A nanobody against a Nocardia YciI family protein

Target, a YciI family protein from Nocardia (possibly one domain of it): MAYFVLKFVPHRPDFPADLSAAESSVMNEHFAYWQKCLQDRIAVVYGPVGDPGGVWGLAVVEVGTLADAHALRDRDPVVVGDLGVTEVYPMLNALVR

Starting nanobody, numbered sequentially along the chain, as is the target: EVQLVESGGGVVQPGGSLRLSCAASGSIGFVYQMAWYRQAPGKQRELVALIRVGDVTKSADSVKGRFTISRVNAKDTVYLQMNSLRPEDTALYYCYMLSFINALPFHYWGQGTLVTVSS

Co-folded model of the target and the binder:
């Protein structure tokens, strides 16, 4: 098992201040998706990051391979719905509680 | 219940100044951004200025050098200092807040305060 960072970068710098109704629905599915990942102990931590340059999403996951992390990215409702791009990075070391 | 209360609008001559304020109250969560928007008759609502965490600000090109957004430490109040006012600044000015509670975003709008710049 290894740890990976998933960084969701929205397409627009004013996201989520400018969400449409359709995008709000995708965001609700997205929150439910990561809540499930937390419950299943796939995700270690998930949440929006208050970057002054624009909000982005962070997930840290524990999975077997990079391919498993890519699969988690590809199933995320915000990726499926094209609200942004999720970058995936292996953690070179991880200290967890 | 979250409320945004704007004040400071009024009638002013060209070249004059006004200071708008917006006070947020209620269970507002983590405030990421507050902003001022305006809408003139027959026009789309537009961003005037915003302030984010860390006191990072942005302003529309049309108001740069004339308008300044600010906030008071440890308060949920923002100000818009409006200097060198022009007739094209005439609009209804709205306060906006984006906050987060348990990773969920919440958007709030004030009712607006009218600014009229005329001779």
């Amino acid at each position: 098992m290894a740890y990976f960072v998933l960084k969701f970068v929205p397409h627009r710098p004013d996201f989520p201040a400018d969400l449409s109704a359709a995008e709000s629905s995708v965001m609700n599915e997205h929150f439910a998706y990561w809540q499930k990942c937390l419950q299943d102990r796939i995700a270690v931590v998930y949440g929006p990051v208050g970057d002054p340059g624009g909000v982005w999403g962070l997930a840290v996951v524990e999975v077997g391979t990079l391919a498993d992390a890519h699969a988690l990215r590809d199933r995320d409702p915000v990726v499926v719905g094209d609200l942004g791009v999720t970058e995936v990075y292996p953690m070179l070391n991880a200290l967890v509680r | 219940e979250v409320q945004l209360v704007e004040s400071g609008g009024g009638v002013v001559q060209p070249g004059g100044s006004l200071r708008l304020s917006c006070a947020a109250s209620g269970s507002i969560g983590f405030v990421y951004q507050m902003a001022w928007y305006r809408q003139a008759p027959g026009k789309q609502r537009e961003l005037v200025a915003l302030i984010r965490v860390g006191d990072v600000t942005k302003s529309a090109d049309s108001v740069k050098g004339r308008f300044t957004i600010s906030r008071v430490n440890a308060k949920d109040t923002v100000y818009l200092q409006m200097n060198s006012l022009r007739p094209e600044d005439t609009a209804l000015y709205y306060c906006y807040m984006l906050s987060f509670i348990n990773a969920l975003p919440f958007h709030y709008w004030g009712q607006g305060t009218l600014v009229t710049v005329s001779s």

None of these binders has been made or tested, and every structure and binding effect is a prediction.

1. Y32L+L104I changes two binder loops. In CDR1, Y32 lies against target G50, D51 and V55 and hydrogen-bonds to the backbone of D51, G54 and V55. In CDR3, L104 rests on target F31. The mutant's predicted hold on the target is far weaker than that of the starting design, which remains the current lead. No reliable binding arrangement emerges, so there are no new contacts to inspect. Losing the tyrosine's ring and hydroxyl is a plausible cause, but this mutant alone cannot separate the two mutations.

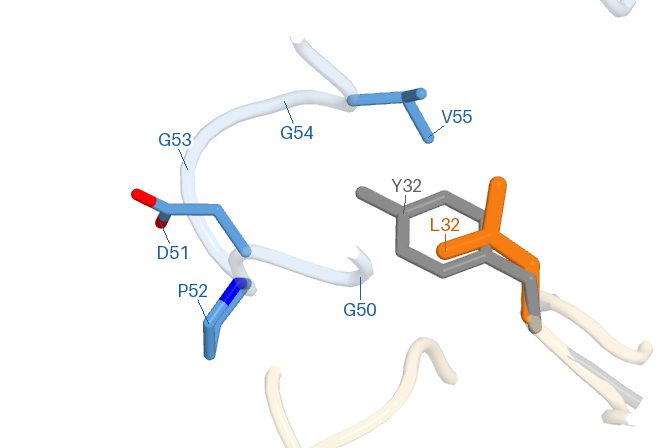
Y32L beside target G50 to V55, with the old side chain in gray, the new one in orange and the target's residues in blue. The close-ups each come from a single predicted structure, whose polar contacts are dashed; only those that persist from model to model count as bonds in the text.

2. P105T replaces a CDR3 proline that touches target P16 and F31. Predicted engagement of the target is essentially unchanged, and the mutation is not kept. T105 still meets P16 but leaves F31, and binder H107 loses its hydrogen bond to the P16 backbone. Threonine is close to proline in size and apparently fills enough of the same space.

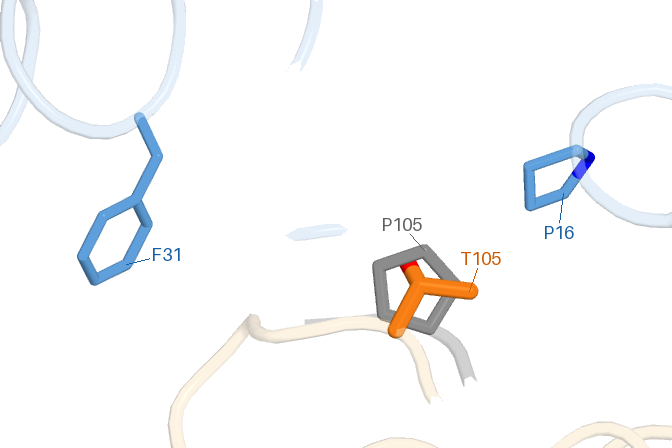
P105T with target P16 and F31.

3. Y32L on its own exchanges the tyrosine at the target's G50 to V55 loop for an aliphatic side chain. The predicted call is a large reduction in binding, and the current lead stays. The mutant has no dependable placement on the target. Y32L is therefore enough to account for the first result, and the effect of L104I remains unknown. A glycine-rich loop leaves its backbone exposed, which probably suits a flat ring with a polar tip better than a purely hydrophobic leucine.

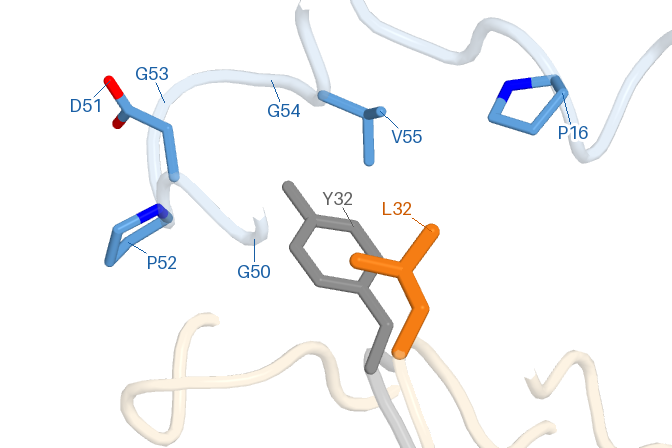
Y32L with target P16 and the loop from G50 to V55.

4. Y32I+R52M alters the same tyrosine together with binder R52 in CDR2. That arginine leans on target P52, hydrogen-bonds to the backbone of target P13 and P52, and forms a salt bridge with D14. The pair probably impairs binding severely and is dropped. The model cannot settle on a complex. Both mutations remove polar groups that can bond to the target backbone, and either or both could be responsible.

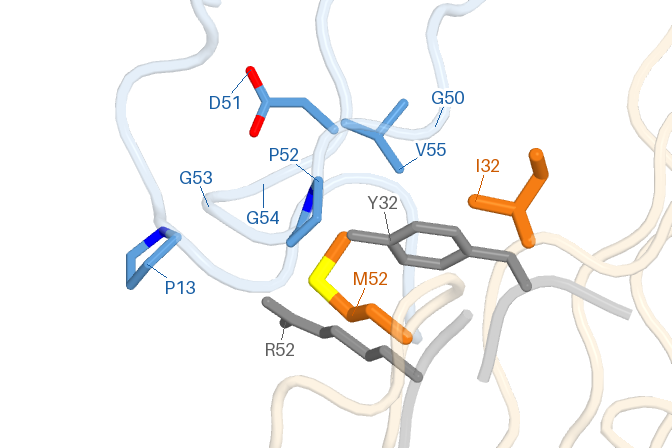
R52M and Y32I with target P13 and G50 to V55.

5. L104F puts an aromatic ring in place of the CDR3 leucine that touches F31, on a target helix. The mutant's modelled hold is about the same, so leucine stays. F104 contacts F31 just as leucine does. The larger ring finds no additional partner, which suggests that extra hydrophobic bulk has little to offer here.

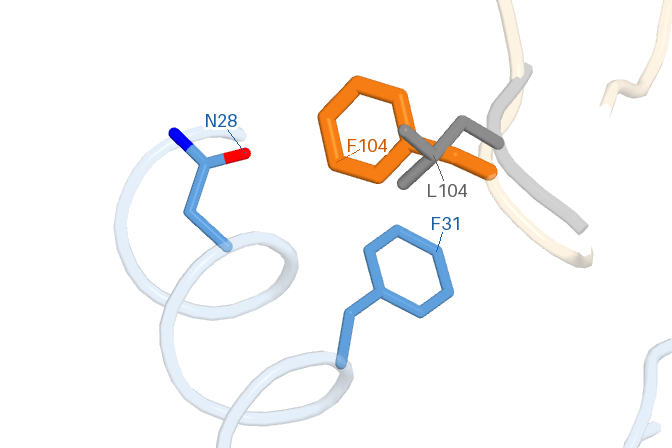
L104F with target N28 and F31.

6. Q33V+P105I changes binder Q33, a CDR1 residue that only grazes target A17, and binder P105, which sits against target P16 and F31. Predicted engagement falls sharply, and neither mutation is carried forward. No trustworthy complex is obtained. Since threonine is tolerated at 105, proline itself is not required. The larger isoleucine may crowd the site, or Q33 may support the binder's own loops, but the contacts do not decide between these explanations.

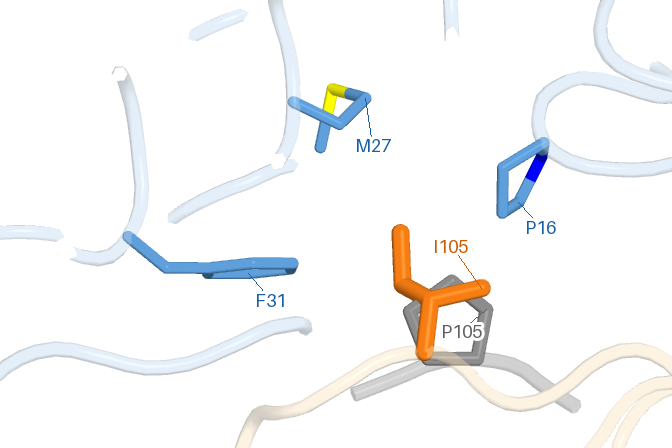
P105I with target P16, M27 and F31.

7. Y96W enlarges the aromatic residue at the base of CDR3, where tyrosine touches target A17. The predicted call is no real effect on binding, and the current lead keeps Y96. Tryptophan makes the same contact with A17. An alanine offers little surface, so the tyrosine probably already covers what is available.

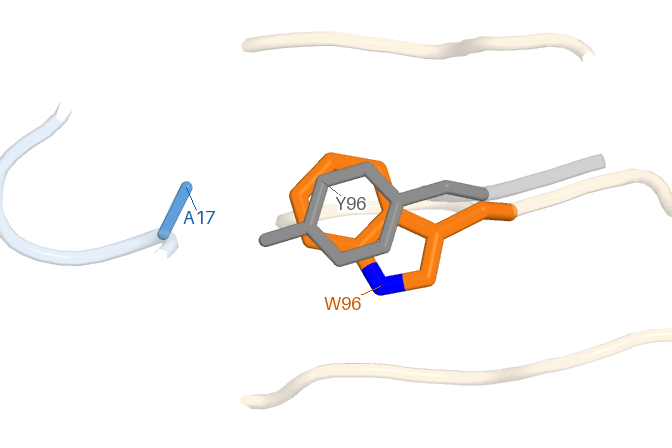
Y96W with target A17.

8. R52S shortens the binder arginine that reaches target P13, D14 and P52. This mutation probably impairs binding greatly and is set aside. The mutant cannot be placed on the target with any confidence. As a single change, it shows that the prediction depends on binder position 52 even with Y32 intact. Serine is polar, but it is likely too short to lie along the target proline or reach the backbone as arginine does.

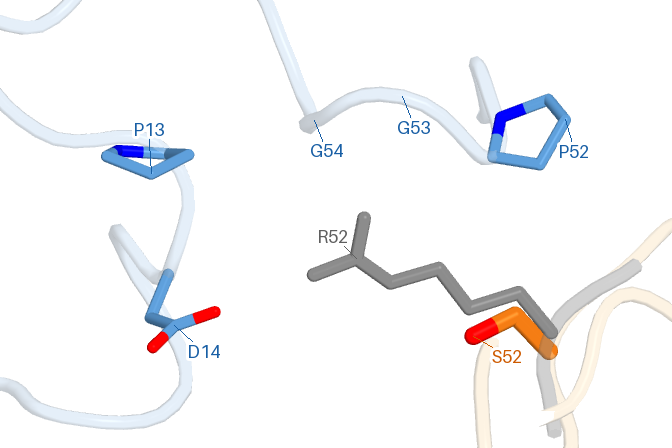
R52S with target P13, D14, P52, G53 and G54.

9. Y32N+V53Y places a small amide where binder Y32 meets the G50 to V55 loop, and a large ring where binder V53, in CDR2, touches target P52. The mutant's predicted hold is much weaker, leaving the current lead in place. No credible binding mode appears. Given the result for Y32L, the missing tyrosine at 32 is the natural suspect, although crowding at 53 could contribute.

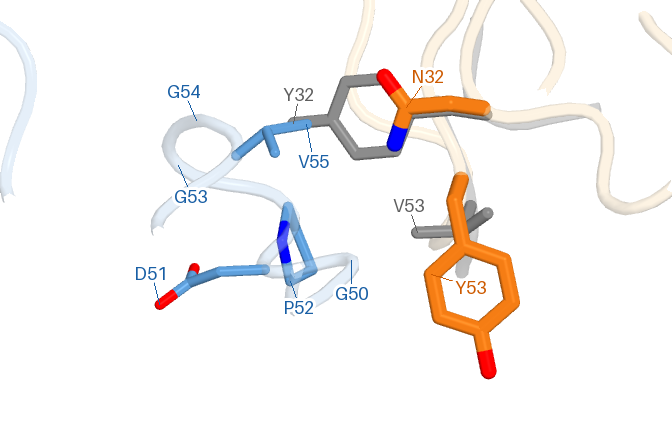
Y32N and V53Y with the target loop from G50 to V55.

10. H107I replaces a CDR3 histidine that touches target A17 and hydrogen-bonds to the P16 backbone. Computed engagement persists at about the same level, and the mutation is not adopted. I107 keeps the A17 contact but loses the hydrogen bond. Elsewhere in CDR3, binder N102 now meets target F31 and binder A103 meets target Y46. These contacts may offset the loss, or the bond may simply contribute little.

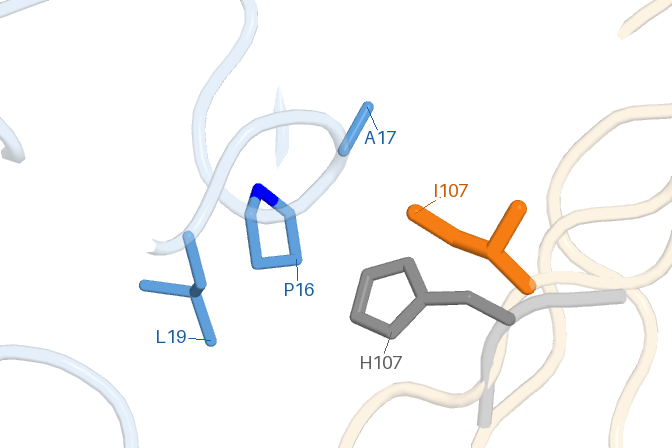
H107I with target P16, A17 and L19.

11. Y32N alone swaps the tyrosine that covers target G50, D51 and V55 for a shorter polar residue. The predicted call is a major loss of binding, and Y32 is retained. Again the binder finds no well-defined position, so the failure of mutant 9 needs no contribution from V53Y. Asparagine can form hydrogen bonds and leucine can make hydrophobic contact, yet neither suffices. The loop seems to need both properties, along with tyrosine's reach.

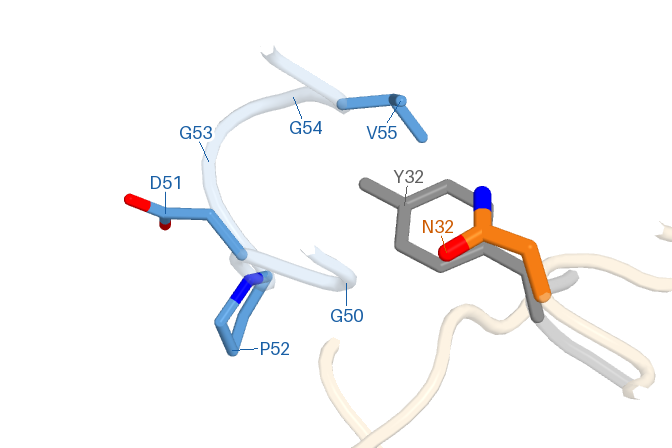
Y32N with target G50 to V55.

12. R52F substitutes an aromatic ring for the binder arginine that rests on target P52 and makes polar contacts with P13, D14 and P52. It probably impairs binding heavily and is discarded. The modelled complex is too uncertain to read. Aromatic rings often sit well against proline, but bulk evidently does not replace arginine here. Taken with R52S, this suggests a need for a long, flexible side chain ending in hydrogen-bond donors.

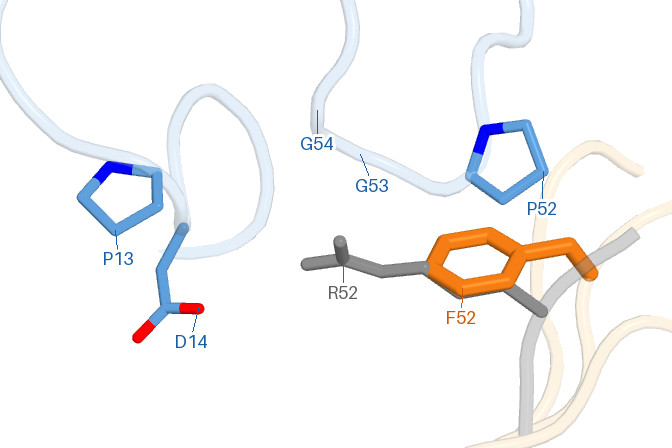
R52F with target P13, D14, P52, G53 and G54.

13. K58R+H107N combines a change at binder K58, a CDR2 residue with no consistent target contact, with one at binder H107, which touches target A17 and bonds to the P16 backbone. The mutant's predicted hold is stronger, and it becomes the current lead with both mutations. N107 keeps the histidine's contacts and adds a hydrogen bond to the target D18 backbone, while R58 makes no lasting contact. An amide suits exposed backbone because it can both donate and accept hydrogen bonds, but neither mutation is tried alone, so the gain belongs to the pair. Binder R52 also loses its salt bridge with target D14, which suggests that this charge pair is not the main reason arginine matters.

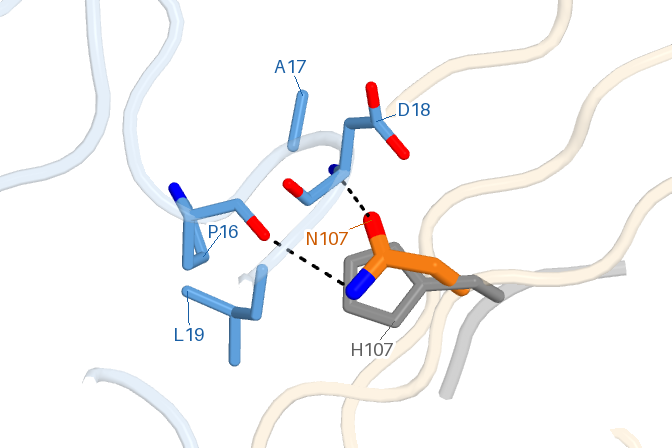
H107N with target P16, A17, D18 and L19.

14. L104R introduces a long, charged side chain where the binder's leucine rests on target F31. Predicted engagement strengthens relative to the current lead, and L104R joins K58R+H107N. R104 keeps the F31 contact and adds a hydrogen bond to N28 on the same target helix. Binder P105 also picks up contact with F31, while N107 loses its A17 contact and its bond to the P16 backbone. Arginine probably works because its hydrocarbon stem covers F31 while its tip reaches a polar partner that neither leucine nor phenylalanine can bond to.

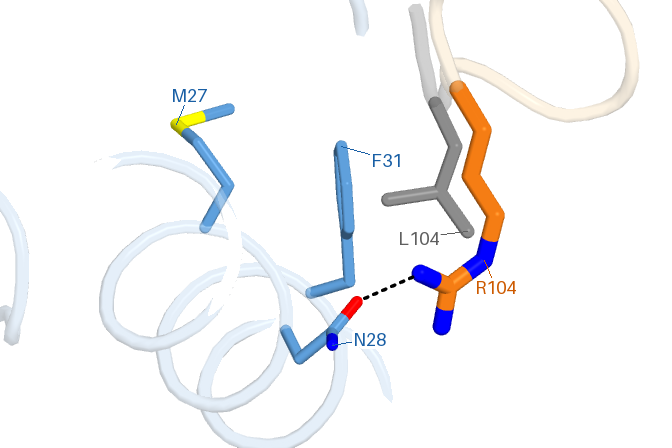
L104R with target M27, N28 and F31.

15. R104G removes the binder side chain that spans target F31 and N28. The predicted call is reduced binding, so the current lead keeps R104. Glycine only brushes F31, and the N28 hydrogen bond is gone. The loss fits a direct contribution from arginine, although glycine may also make CDR3 more flexible.

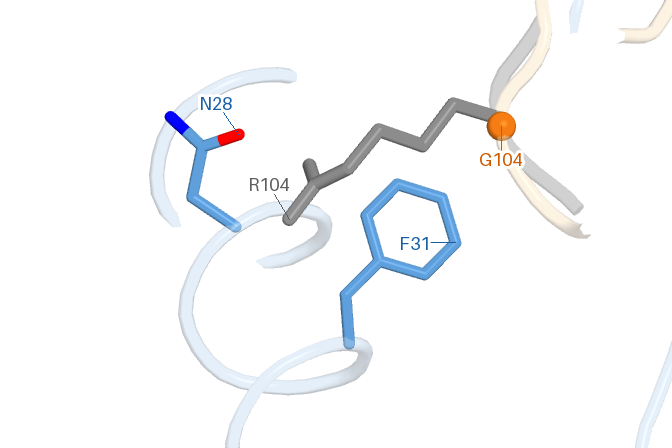
R104G with target N28 and F31.

16. Y32V puts a small branched residue in place of the CDR1 tyrosine. In the current lead, Y32 lies against target G50, D51, G54 and V55 and bonds to the backbone of D51 and G54. The mutation probably impairs binding drastically and is not kept. No convincing complex forms. Like leucine, valine lacks the ring and hydroxyl, and the gains made elsewhere apparently cannot compensate.

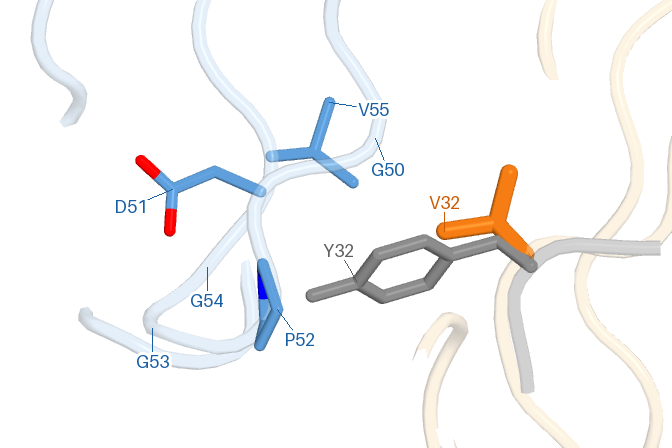
Y32V with target G50 to V55.

17. F30V shrinks a CDR1 residue of the binder that has no regular contact with the target. The mutant's predicted hold is stronger, and F30V is added to the current lead. V30 makes no stable target contact either. Binder A103 shifts from target P48 to Y46, and Y32 loses its close packing against G54. These changes do not clearly explain the gain, which may come indirectly from the way CDR1 and CDR3 settle.

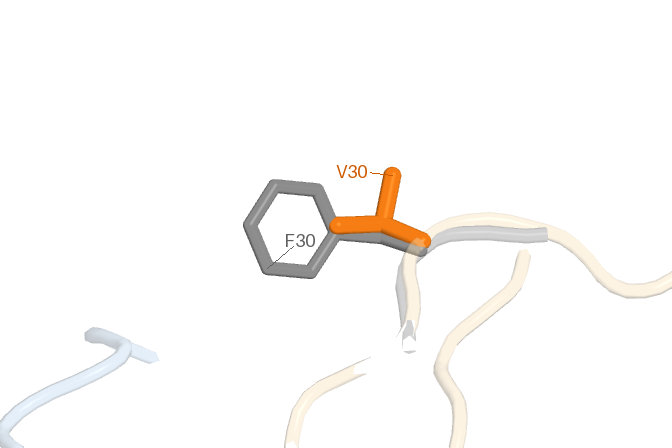
F30V, with no target residue close enough to be drawn.

18. V56Y enlarges a CDR2 valine of the binder that touches target P52. Modelled engagement stays about level, and the current lead keeps V56. Y56 touches the same proline and gains no other partner, suggesting that there is room for a ring but little for it to do.

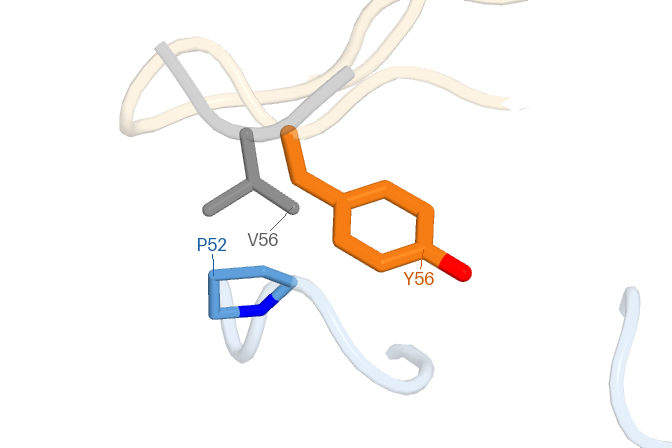
V56Y with target P52.

The best design overall is mutant 17, which carries F30V+K58R+H107N+L104R. It is predicted to bind far better than the starting nanobody, and its interface is modelled with confidence.

Final sequence: EVQLVESGGGVVQPGGSLRLSCAASGSIGVVYQMAWYRQAPGKQRELVALIRVGDVTRSADSVKGRFTISRVNAKDTVYLQMNSLRPEDTALYYCYMLSFINARPFNYWGQGTLVTVSS

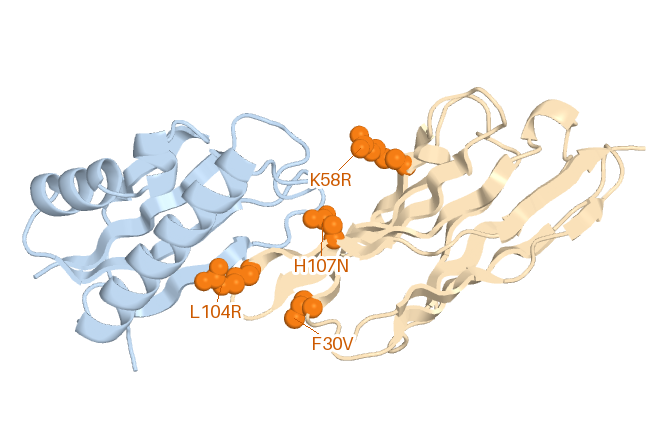
The whole final complex, with the target in pale blue, the binder in pale orange and the side chains that differ from the start as orange spheres.

For this target, the predictions favor a firm grip on the G50 to V55 loop. Binder position 32 needs tyrosine, among the residues tried, to cover G50, D51 and V55 and bond to the backbone of D51 and G54. Binder position 52 favors arginine, which lies against target P52 and bonds to its backbone, while the D14 salt bridge appears dispensable. Binder V53 and V56 add hydrophobic contact around that proline.

On the CDR3 side, the predictions favor a long side chain with a polar tip at 104, where arginine covers target F31 and bonds to N28. Binder L98, F100 and P105 gather around target P16, with F100 also reaching P48 and V55, P105 touching F31, and A103 meeting Y46. L98, F100 and A103 are never mutated, so their preferences are unknown. Valine is favored over phenylalanine at binder position 30, and R58 and N107 are supported only as a pair. None of these three is among the final design's main contacts.

The predictions argue against leucine, valine or asparagine at binder position 32, serine or phenylalanine at 52, glycine at 104, and the combination Q33V+P105I. Larger aromatic residues at 56, 96 and 104 are tolerated but bring no predicted gain.